# Substitutions in a minibinder against a UspA family protein

The target, a nucleotide-binding universal stress protein of the UspA family, has this sequence: MEEALPTPRSIIVGIDGSEPSRAALRYAAEIGPKLGLPVEAVVVWDYPTLAWGDAYYYPESAESLRSNAERLLAVEVERAFPAGTPAWLRTGIRQGGAAHELIDASRDAAMLVVGTRGHGGFTGLLLGSVSSSCVSHAHCPVLVVRGEASISAEETS

The starting design, a 66-residue minibinder, has this sequence: MELDIALNPYRFITVEVDDDTGNILGIRIEERDDDGDYFEYEYTEDLVGMSFPDLLREVLEYAENQ

Co-folded model of the target and the binder:
């Protein structure tokens, strides 16, 4: 029931500190300005999954878990942009299942960018569970950045 | 460099990009039907030679019209 709005839609990248997420952010940073689109780096946090009966008594509060997510986001942004945060970069924190929250965010996104460590043809893509869910269920195009494994291995030997 | 764009769960585009120029060298389209059968063909028309950002712009416009 929403009207079409003339609002800028973002390229969304999920950040979890992994090398695939770093590759995804790096590539999104390269293409976003060229397309005239903002890039939004998002960390998704949730309560631990071990919560049998005693979840209410977890030592970590929601504020602590959110603070950890904010710290991860800050570290990864500084890693990607050591000279300072670009004006076109936005950041966000979401709470819930990582795949679910990114798929939900895709409804208002121009594109999701996800990473993978391996590749092959269509049937040979080696996606993590979050990336695989995004490819299958996102409401916008998904750009898959092939992982640094092929590049990093050559450079670090 | 190769990049994959998932337009939807059934259709993927693999794009080969010249690292030096940023131009598209080749496009391969992969489709999967409901039975999981795999189809693949190369696209050799007006999109080859285009810059990768321009291709992405076309993809985004396509997605908006779905």
């Amino acid at each position: 029931m929403e009207e079409a709005l003339p609002t800028p839609r973002s390229i969304i990248v999920g950040i979890d500190g992994s090398e695939p997420s770093r590759a995804a952010l790096r590539y999104a940073a390269e293409i976003g300005p060229k397309l005239g689109l903002p890039v939004e780096a998002v960390v998704v946090w949730d309560y631990p999954t071990l919560a049998w009966g005693d979840a209410y008594y977890y030592p970590e509060s929601a504020e602590s878990l959110r603070s950890n997510a904010e710290r991860l986001l800050a570290v990864e942004v500084e890693r990607a942009f050591p000279a300072g945060t670009p004006a076109w970069l936005r950041t966000g924190i979401r709470q819930g299942g990582a795949a679910h929250e990114l798929i939900d965010a895709s409804r208002d996104a121009a594109m999701l960018v996800v990473g993978t460590r391996g590749h092959g043809g269509f049937t040979g893509l080696l996606l993590g569970s979050v990336s695989s869910s995004c490819v299958s269920h996102a409401h916008c195009p998904v750009l898959v950045v092939r992982g640094e494994a092929s590049i990093s291995a050559e450079e670090t030997s | 460099m190769e990049l994959d764009i998932a337009l939807n769960p059934y259709r993927f585009i693999t794009v080969e990009v010249d690292d030096d120029t940023g131009n598209i060298l080749g496009i391969r389209i992969e489709e999967r039907d409901d039975d999981g059968d795999y189809f693949e063909y190369e696209y050799t028309e007006d999109l080859v030679g285009m810059s990768f950002p321009d291709l992405l712009r076309e993809v985004l416009e396509y997605a908006e019209n779905q």

The site combines target strand residues M111 and V142 to R146, helical residues Y27, I31, K34, L35, V135 and S136, and loop residues L37, A110 and P141. The binder's first strand pairs with the target's through backbone hydrogen bonds at V142 and V144, while its helix lies across Y27, I31, L35 and P141. Nothing here is measured in a laboratory: structures and outcomes alike are computed predictions. Each variant is built on the running best and compared with it.

## The first strand and its surroundings

The first variant combines P9Y, T14D and R57F. Binder P9, in a loop, rests on target S136; T14 grazes target R146; and helical R57 lies against target L35 while hydrogen-bonding to the backbone of K34. Following these substitutions, the target is predicted to be bound far worse than by the starting design. No reliable pose emerges. Losing the proline's rigidity or the arginine's hydrogen bond could matter, but the effects cannot be separated.

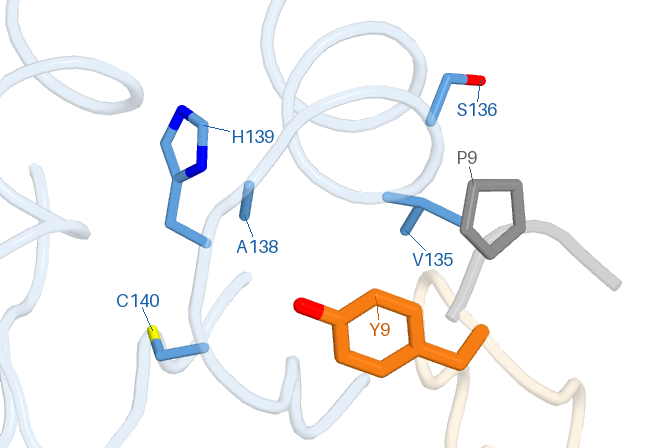
P9Y laid onto the earlier pose near target V135, S136 and H139, with the old side chain gray, the new one orange and target residues blue. The close-ups each come from a single predicted structure, whose polar contacts are dashed; the text follows the consensus of the predictions, so the two can differ.

L3Y alters a first-strand leucine that contacts target Y27. The model indicates improved binding, and this variant becomes the running best. The tyrosine keeps Y27 and also reaches target L143, suggesting that a larger, aromatic side chain covers this hydrophobic patch more fully. Elsewhere, binder D4 and P53 gain packing on target V144 and I31 respectively, while M1 and P9 lose theirs on Y27 and S136.

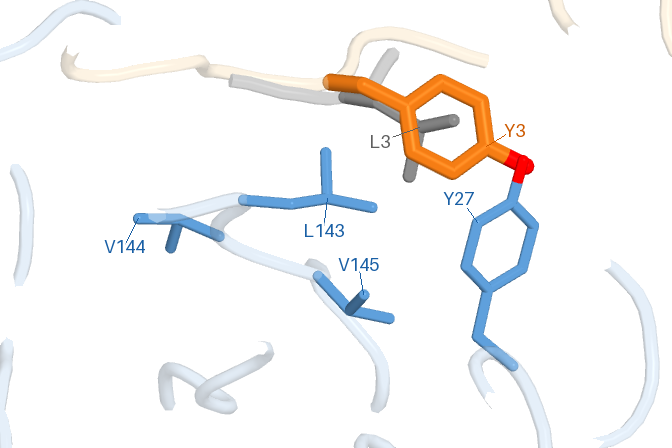
L3Y beside target Y27, L143, V144 and V145.

E2D, I5L and A6G all fall in the first strand. Binder E2 forms a salt bridge with target R146, I5 sits against target L143, and A6 makes a backbone hydrogen bond with target V142. The triple mutant should bind far less avidly than the running best. Its position on the target is uncertain. Glycine's flexibility and the loss of a β-branched isoleucine could both weaken strand pairing, though neither is isolated.

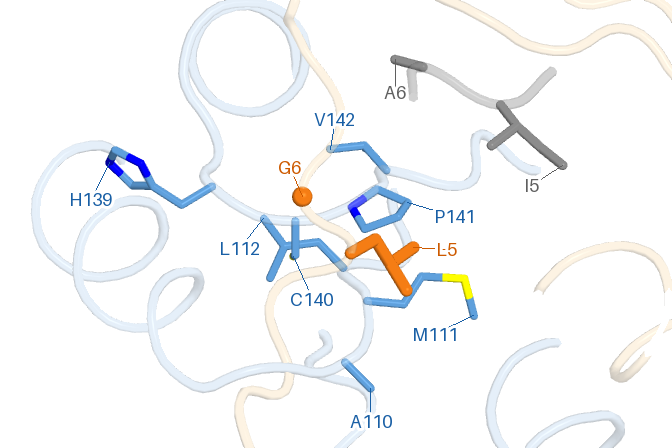
I5L and A6G laid onto the earlier pose near target M111, P141 and V142.

Y3D, D4N, L56Q and A63D involve both strand and helix. Binder Y3 covers target Y27 and L143. D4 touches target L125 and V144, pairs with the V144 backbone and forms a salt bridge with R146. Binder L56 meets target I31 and L35, and A63 meets P141. If we introduce all four, we expect far looser binding. The model finds no convincing arrangement, plausibly because three packing residues become polar or charged just as a salt bridge disappears.

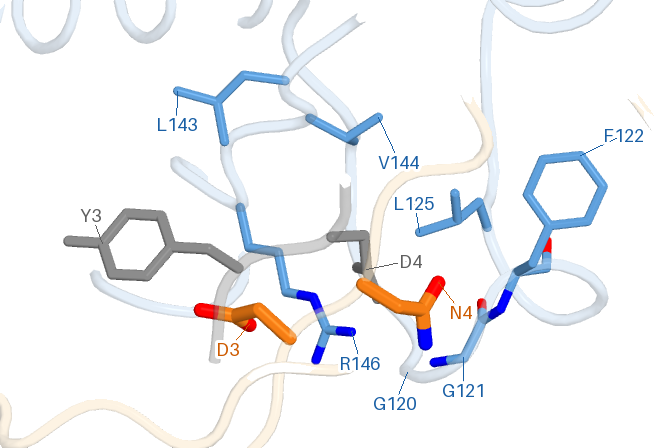
D4N and Y3D laid onto the earlier pose near target L125, L143, V144 and R146.

I5W replaces only the binder isoleucine lying against target L143. Predicted binding moves sharply downward. No dependable pose remains, and the likely explanation is steric: an indole ring may be too large to fit where the two strands meet.

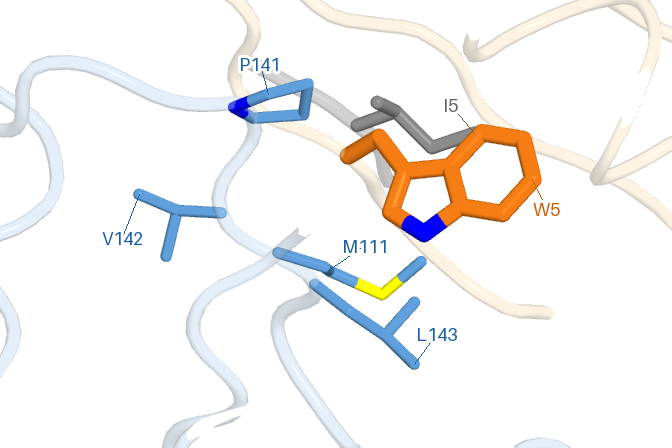
I5W beside target M111, P141, V142 and L143.

## The helix face and neighbouring strands

I5V, F12H and L60I come together. Binder I5 contacts target L143, second-strand F12 contacts target F122 and V135, and helical L60 contacts target A110 and M111. This binder is a stronger predicted hit and becomes the running best. I60 retains both partners, but V5 only brushes target V142 and L143, H12 only brushes V135, and binder L56 loses target L35. These sparser contacts do not explain the gain, and no single substitution can be credited.

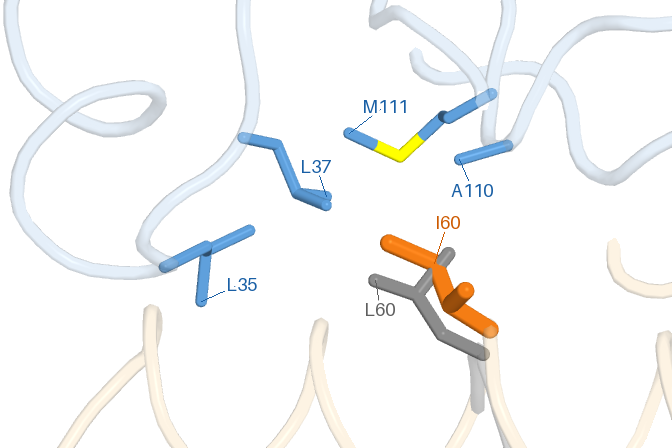
L60I among target L35, L37, A110 and M111.

The next variant carries M1L, E2M, R28I and F52E. Binder M1 has no persistent partner, E2 forms its salt bridge with target R146, R28 sits near that same positive charge, and F52 packs against target Y27 and L143. After these substitutions, the target is expected to be bound far worse than by the running best. Binder L1 now touches target Y27, M2 lies against R146, and I28 makes no lasting contact. E52 hydrogen-bonds to target Y27 and touches I31 but no longer reaches L143, which binder V5 and L56 now contact. A carboxylate in this hydrophobic patch may cost more than the new contacts repay, although the lost salt bridge could also contribute.

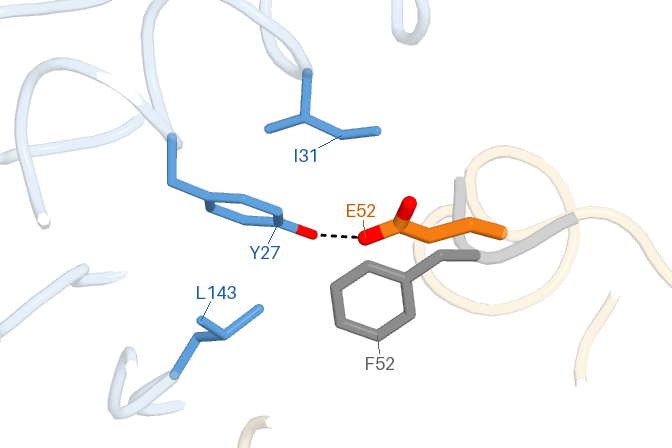
F52E beside target Y27, I31 and L143.

D4L replaces the binder aspartate that pairs with the target V144 backbone and forms a salt bridge with R146. The computed result is improved binding, making this the running best. Leucine keeps the backbone bond and packs against target L127 and V144, while binder P9 and H12 settle onto target S136 and V135. Covering nonpolar surface here appears to be worth more than the salt bridge.

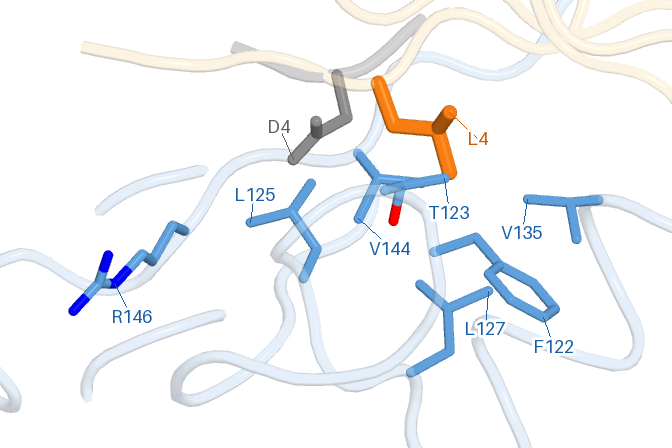
D4L among target L125, L127, V135, V144 and R146.

F39W alters a fourth-strand binder residue with no regular target contact. The mutant should bind about as avidly as the running best, which is retained. The tryptophan also finds no partner, so its added surface presumably goes unused.

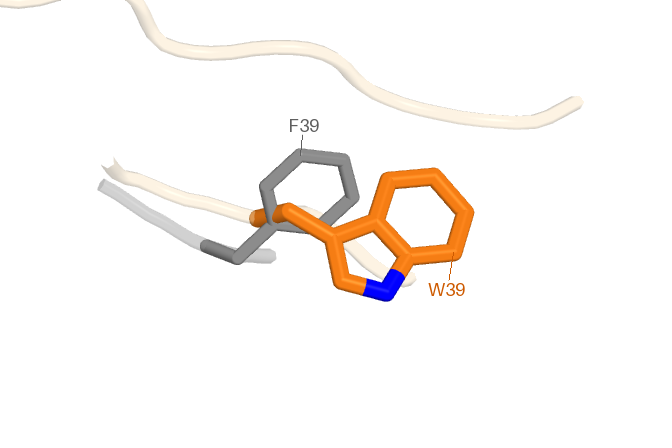
F39W, with no target residue close enough to be drawn.

L4S replaces the binder leucine that covers target L127 and V144. With it, we expect to see looser binding. Serine keeps the backbone bond and some contact with V144 but loses L127, and binder H12 loses target V135. Strand pairing survives, so the leucine's advantage probably lies in its hydrophobic reach.

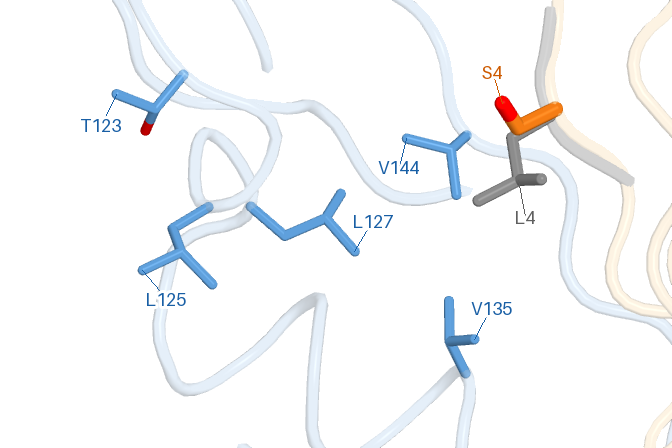
L4S near target L125, L127, V135 and V144.

F52R changes the binder's helical phenylalanine that rests on target Y27 and L143. The predicted direction of binding is steeply downward. The model cannot place this variant with confidence. Together with the variant containing F52E, this suggests that the patch suits a nonpolar ring better than a charge of either sign.

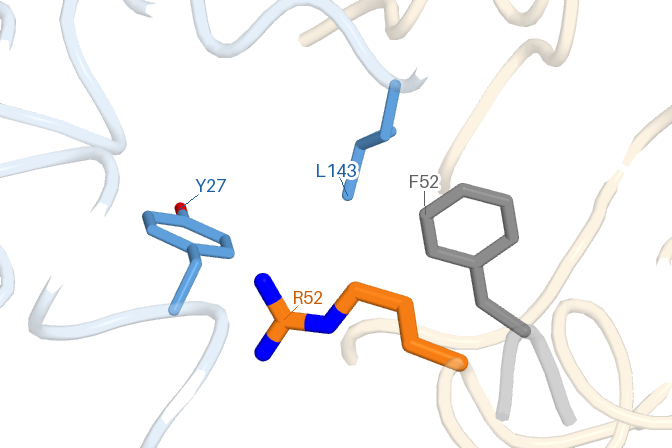
F52R beside target Y27 and L143.

V5Y, H12F, P53V and I60V are introduced together. Binder V5 lightly touches target V142 and L143, H12 contacts target V135, P53 contacts K34, and I60 contacts A110 and M111. The resulting binder is a far weaker predicted hit than the running best. It has no trustworthy pose. Tyrosine at position 5 is a reasonable suspect, given the result with tryptophan there, but the other substitutions cannot be excluded.

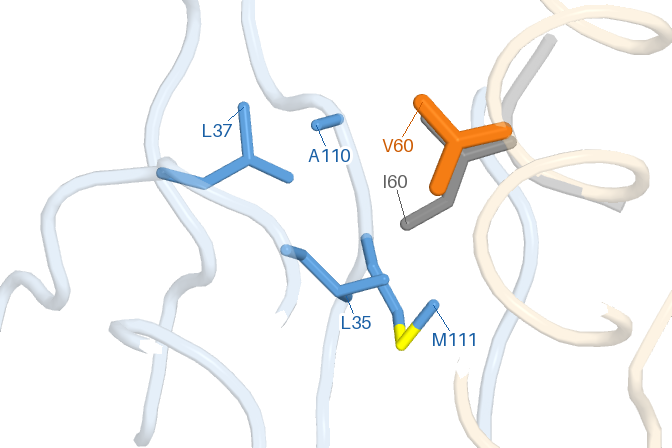
I60V near target L35, L37, A110 and M111.

## The interface rim and adjoining positions

E2F, L4Q, E30L and R57Q form the next variant. Binder E2 skims target T123 and G124, and E30 skims target F122 and T123. Binder L4 covers target L127 and V144, while R57 engages target L35 and the K34 backbone. Following these substitutions, the target is predicted to be bound worse than by the running best. Q4 keeps its backbone bond but packs against target L125 instead, and Q57 loses the hydrogen bond and scarcely reaches L35. F2 grazes target R146, L30 has no stable partner, and binder Y3 loses target V145. The polar residue at position 4 recalls L4S, though weaker anchoring at 57 may add to the loss.

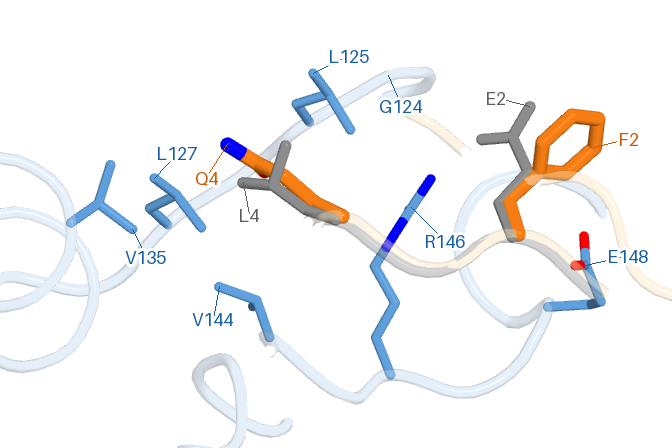
L4Q and E2F near target L125, L127, V144 and R146.

E30K reverses the charge of a third-strand binder residue in marginal contact with target F122 and T123. The model indicates essentially unaltered binding, and the running best stands. Lysine makes no sustained contact, suggesting that charge matters little at this edge.

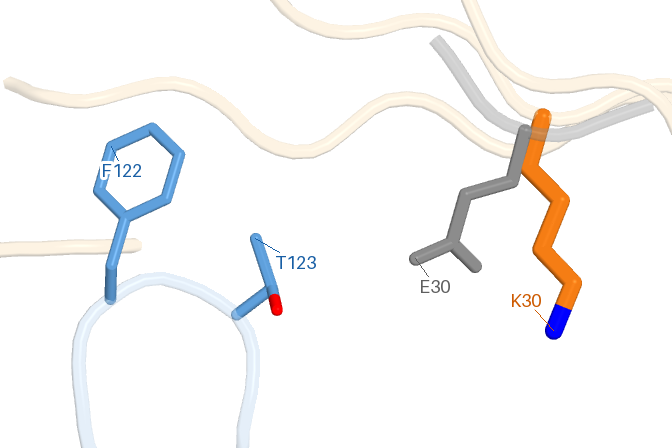
E30K near target F122 and T123.

M1F, L7M, E40S and E64D are spread around the rim. Binder M1 lies against target E148, while L7, E40 and E64 only brush target P141, F122 and A110 respectively. This mutant should bind less avidly than the running best. F1 and S40 lack lasting partners, M7 still brushes target P141, and D64 forms a salt bridge with target R9. The new bridge does not appear to compensate for the other changes, and the contacts identify no clear cause.

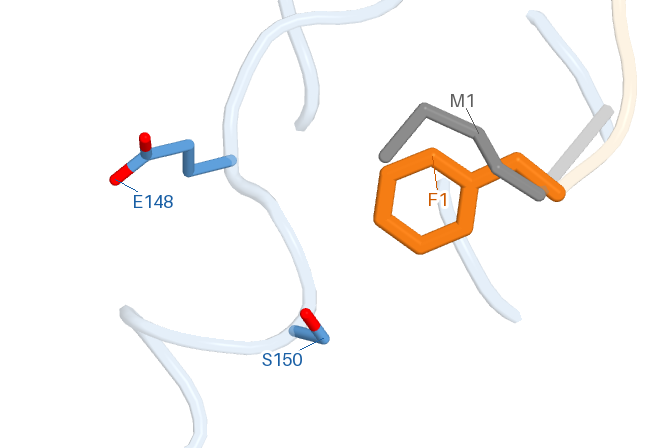
M1F near target E148 and S150.

E2F, L4N, E30K and L56Q are combined next. Binder E2 and E30 make glancing contacts around target T123, L4 covers target L127 and V144, and L56 rests on target M111. If we introduce these substitutions, we expect far looser binding. No credible pose is obtained. Since E30K alone has little effect, exchanging two packing leucines for polar amides is the likelier cause, although E2F is never tested alone.

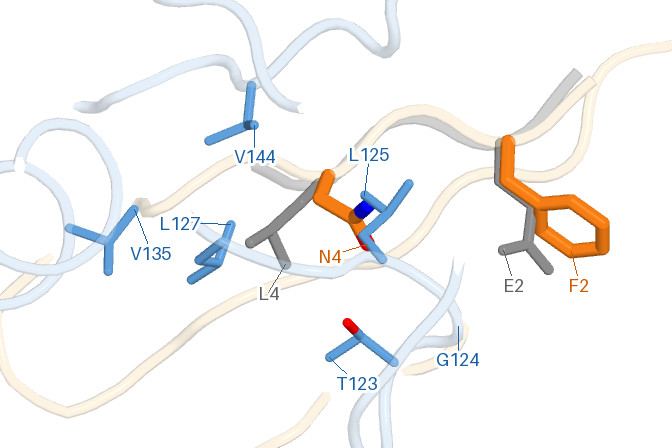
L4N and E2F laid onto the earlier pose near target T123, G124, L127 and V144.

Another variant carries L7M, Y43E, P53V and Y62W. Binder L7 grazes target P141, P53 contacts target K34, and Y43 and Y62 have no consistent partners. Predicted binding moves upward, and this becomes the running best. V53 touches both target K34 and L35, while binder L56 loses target M111. M7 still only grazes P141, and E43 and W62 find no partners. The wider packing at 53 may help, but P53V and L7M each also occur in a less favourable variant, so the gain belongs to the combination.

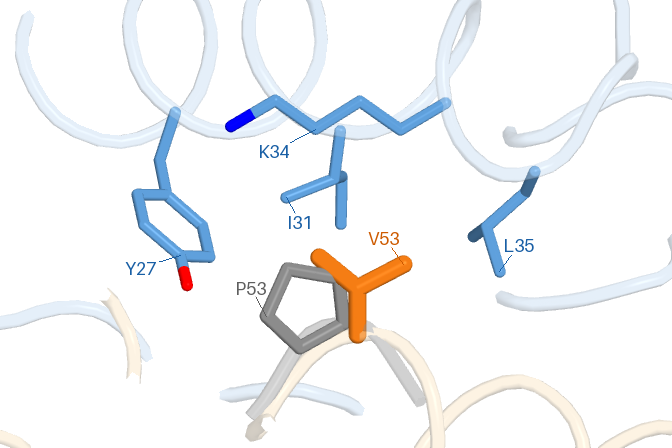
P53V beside target Y27, I31, K34 and L35.

R11I, G36T and Y41S alter binder residues in the second and fourth strands, none in steady contact with the target. This binder is predicted to be a comparable hit to the running best, which stays in place. The new side chains likewise make no steady contact, probably explaining the tolerance, although binder H12 loses its packing on target V135.

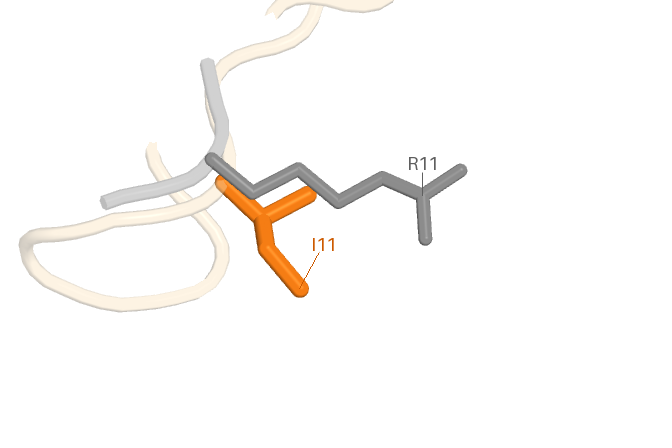
R11I, with no target residue close enough to be drawn.

## What the target favours

The best design carries L3Y, D4L, I5V, L7M, F12H, Y43E, P53V, L60I and Y62W. It has a confidently modelled interface and is predicted to bind far better than the starting design.

Its sequence is: MEYLVAMNPYRHITVEVDDDTGNILGIRIEERDDDGDYFEYEETEDLVGMSFVDLLREVIEWAENQ

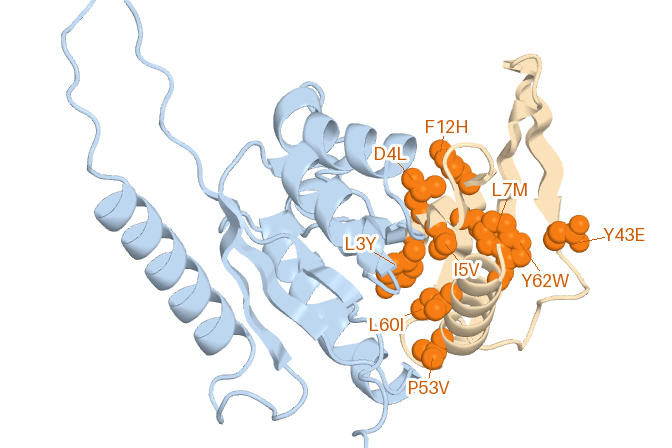
The final complex, with the target pale blue, the binder pale orange and side chains that differ from the start as orange spheres.

The predictions favour a paired strand flanked by hydrophobic packing. Binder positions 4 and 6 supply backbone hydrogen bonds to target V144 and V142. Position 3 favours tyrosine over leucine against target Y27, L143 and V145; position 4 favours leucine over aspartate or serine against V144; and position 5 accommodates compact, β-branched valine or isoleucine.

On the binder helix, the favoured arrangement places aromatic F52 against target Y27 and L143, V53 against K34 and L35, and R57 within hydrogen-bonding reach of the K34 backbone. Aliphatic I60 covers target A110 and M111, while V59 and A63 meet P141. Binder A6, P9 and H12 add contacts at target V135 and S136. Most of these assignments rest on modelled contacts or combined substitutions, so they are less certain than those tested singly.

The predictions argue against bulky aromatics at binder position 5, charge at 52 and polar replacements for L4, and more tentatively against glycine at 6 or glutamine at 56. Changes at positions 11, 30, 36, 39 and 41, which have little or no target contact, leave predicted binding about the same.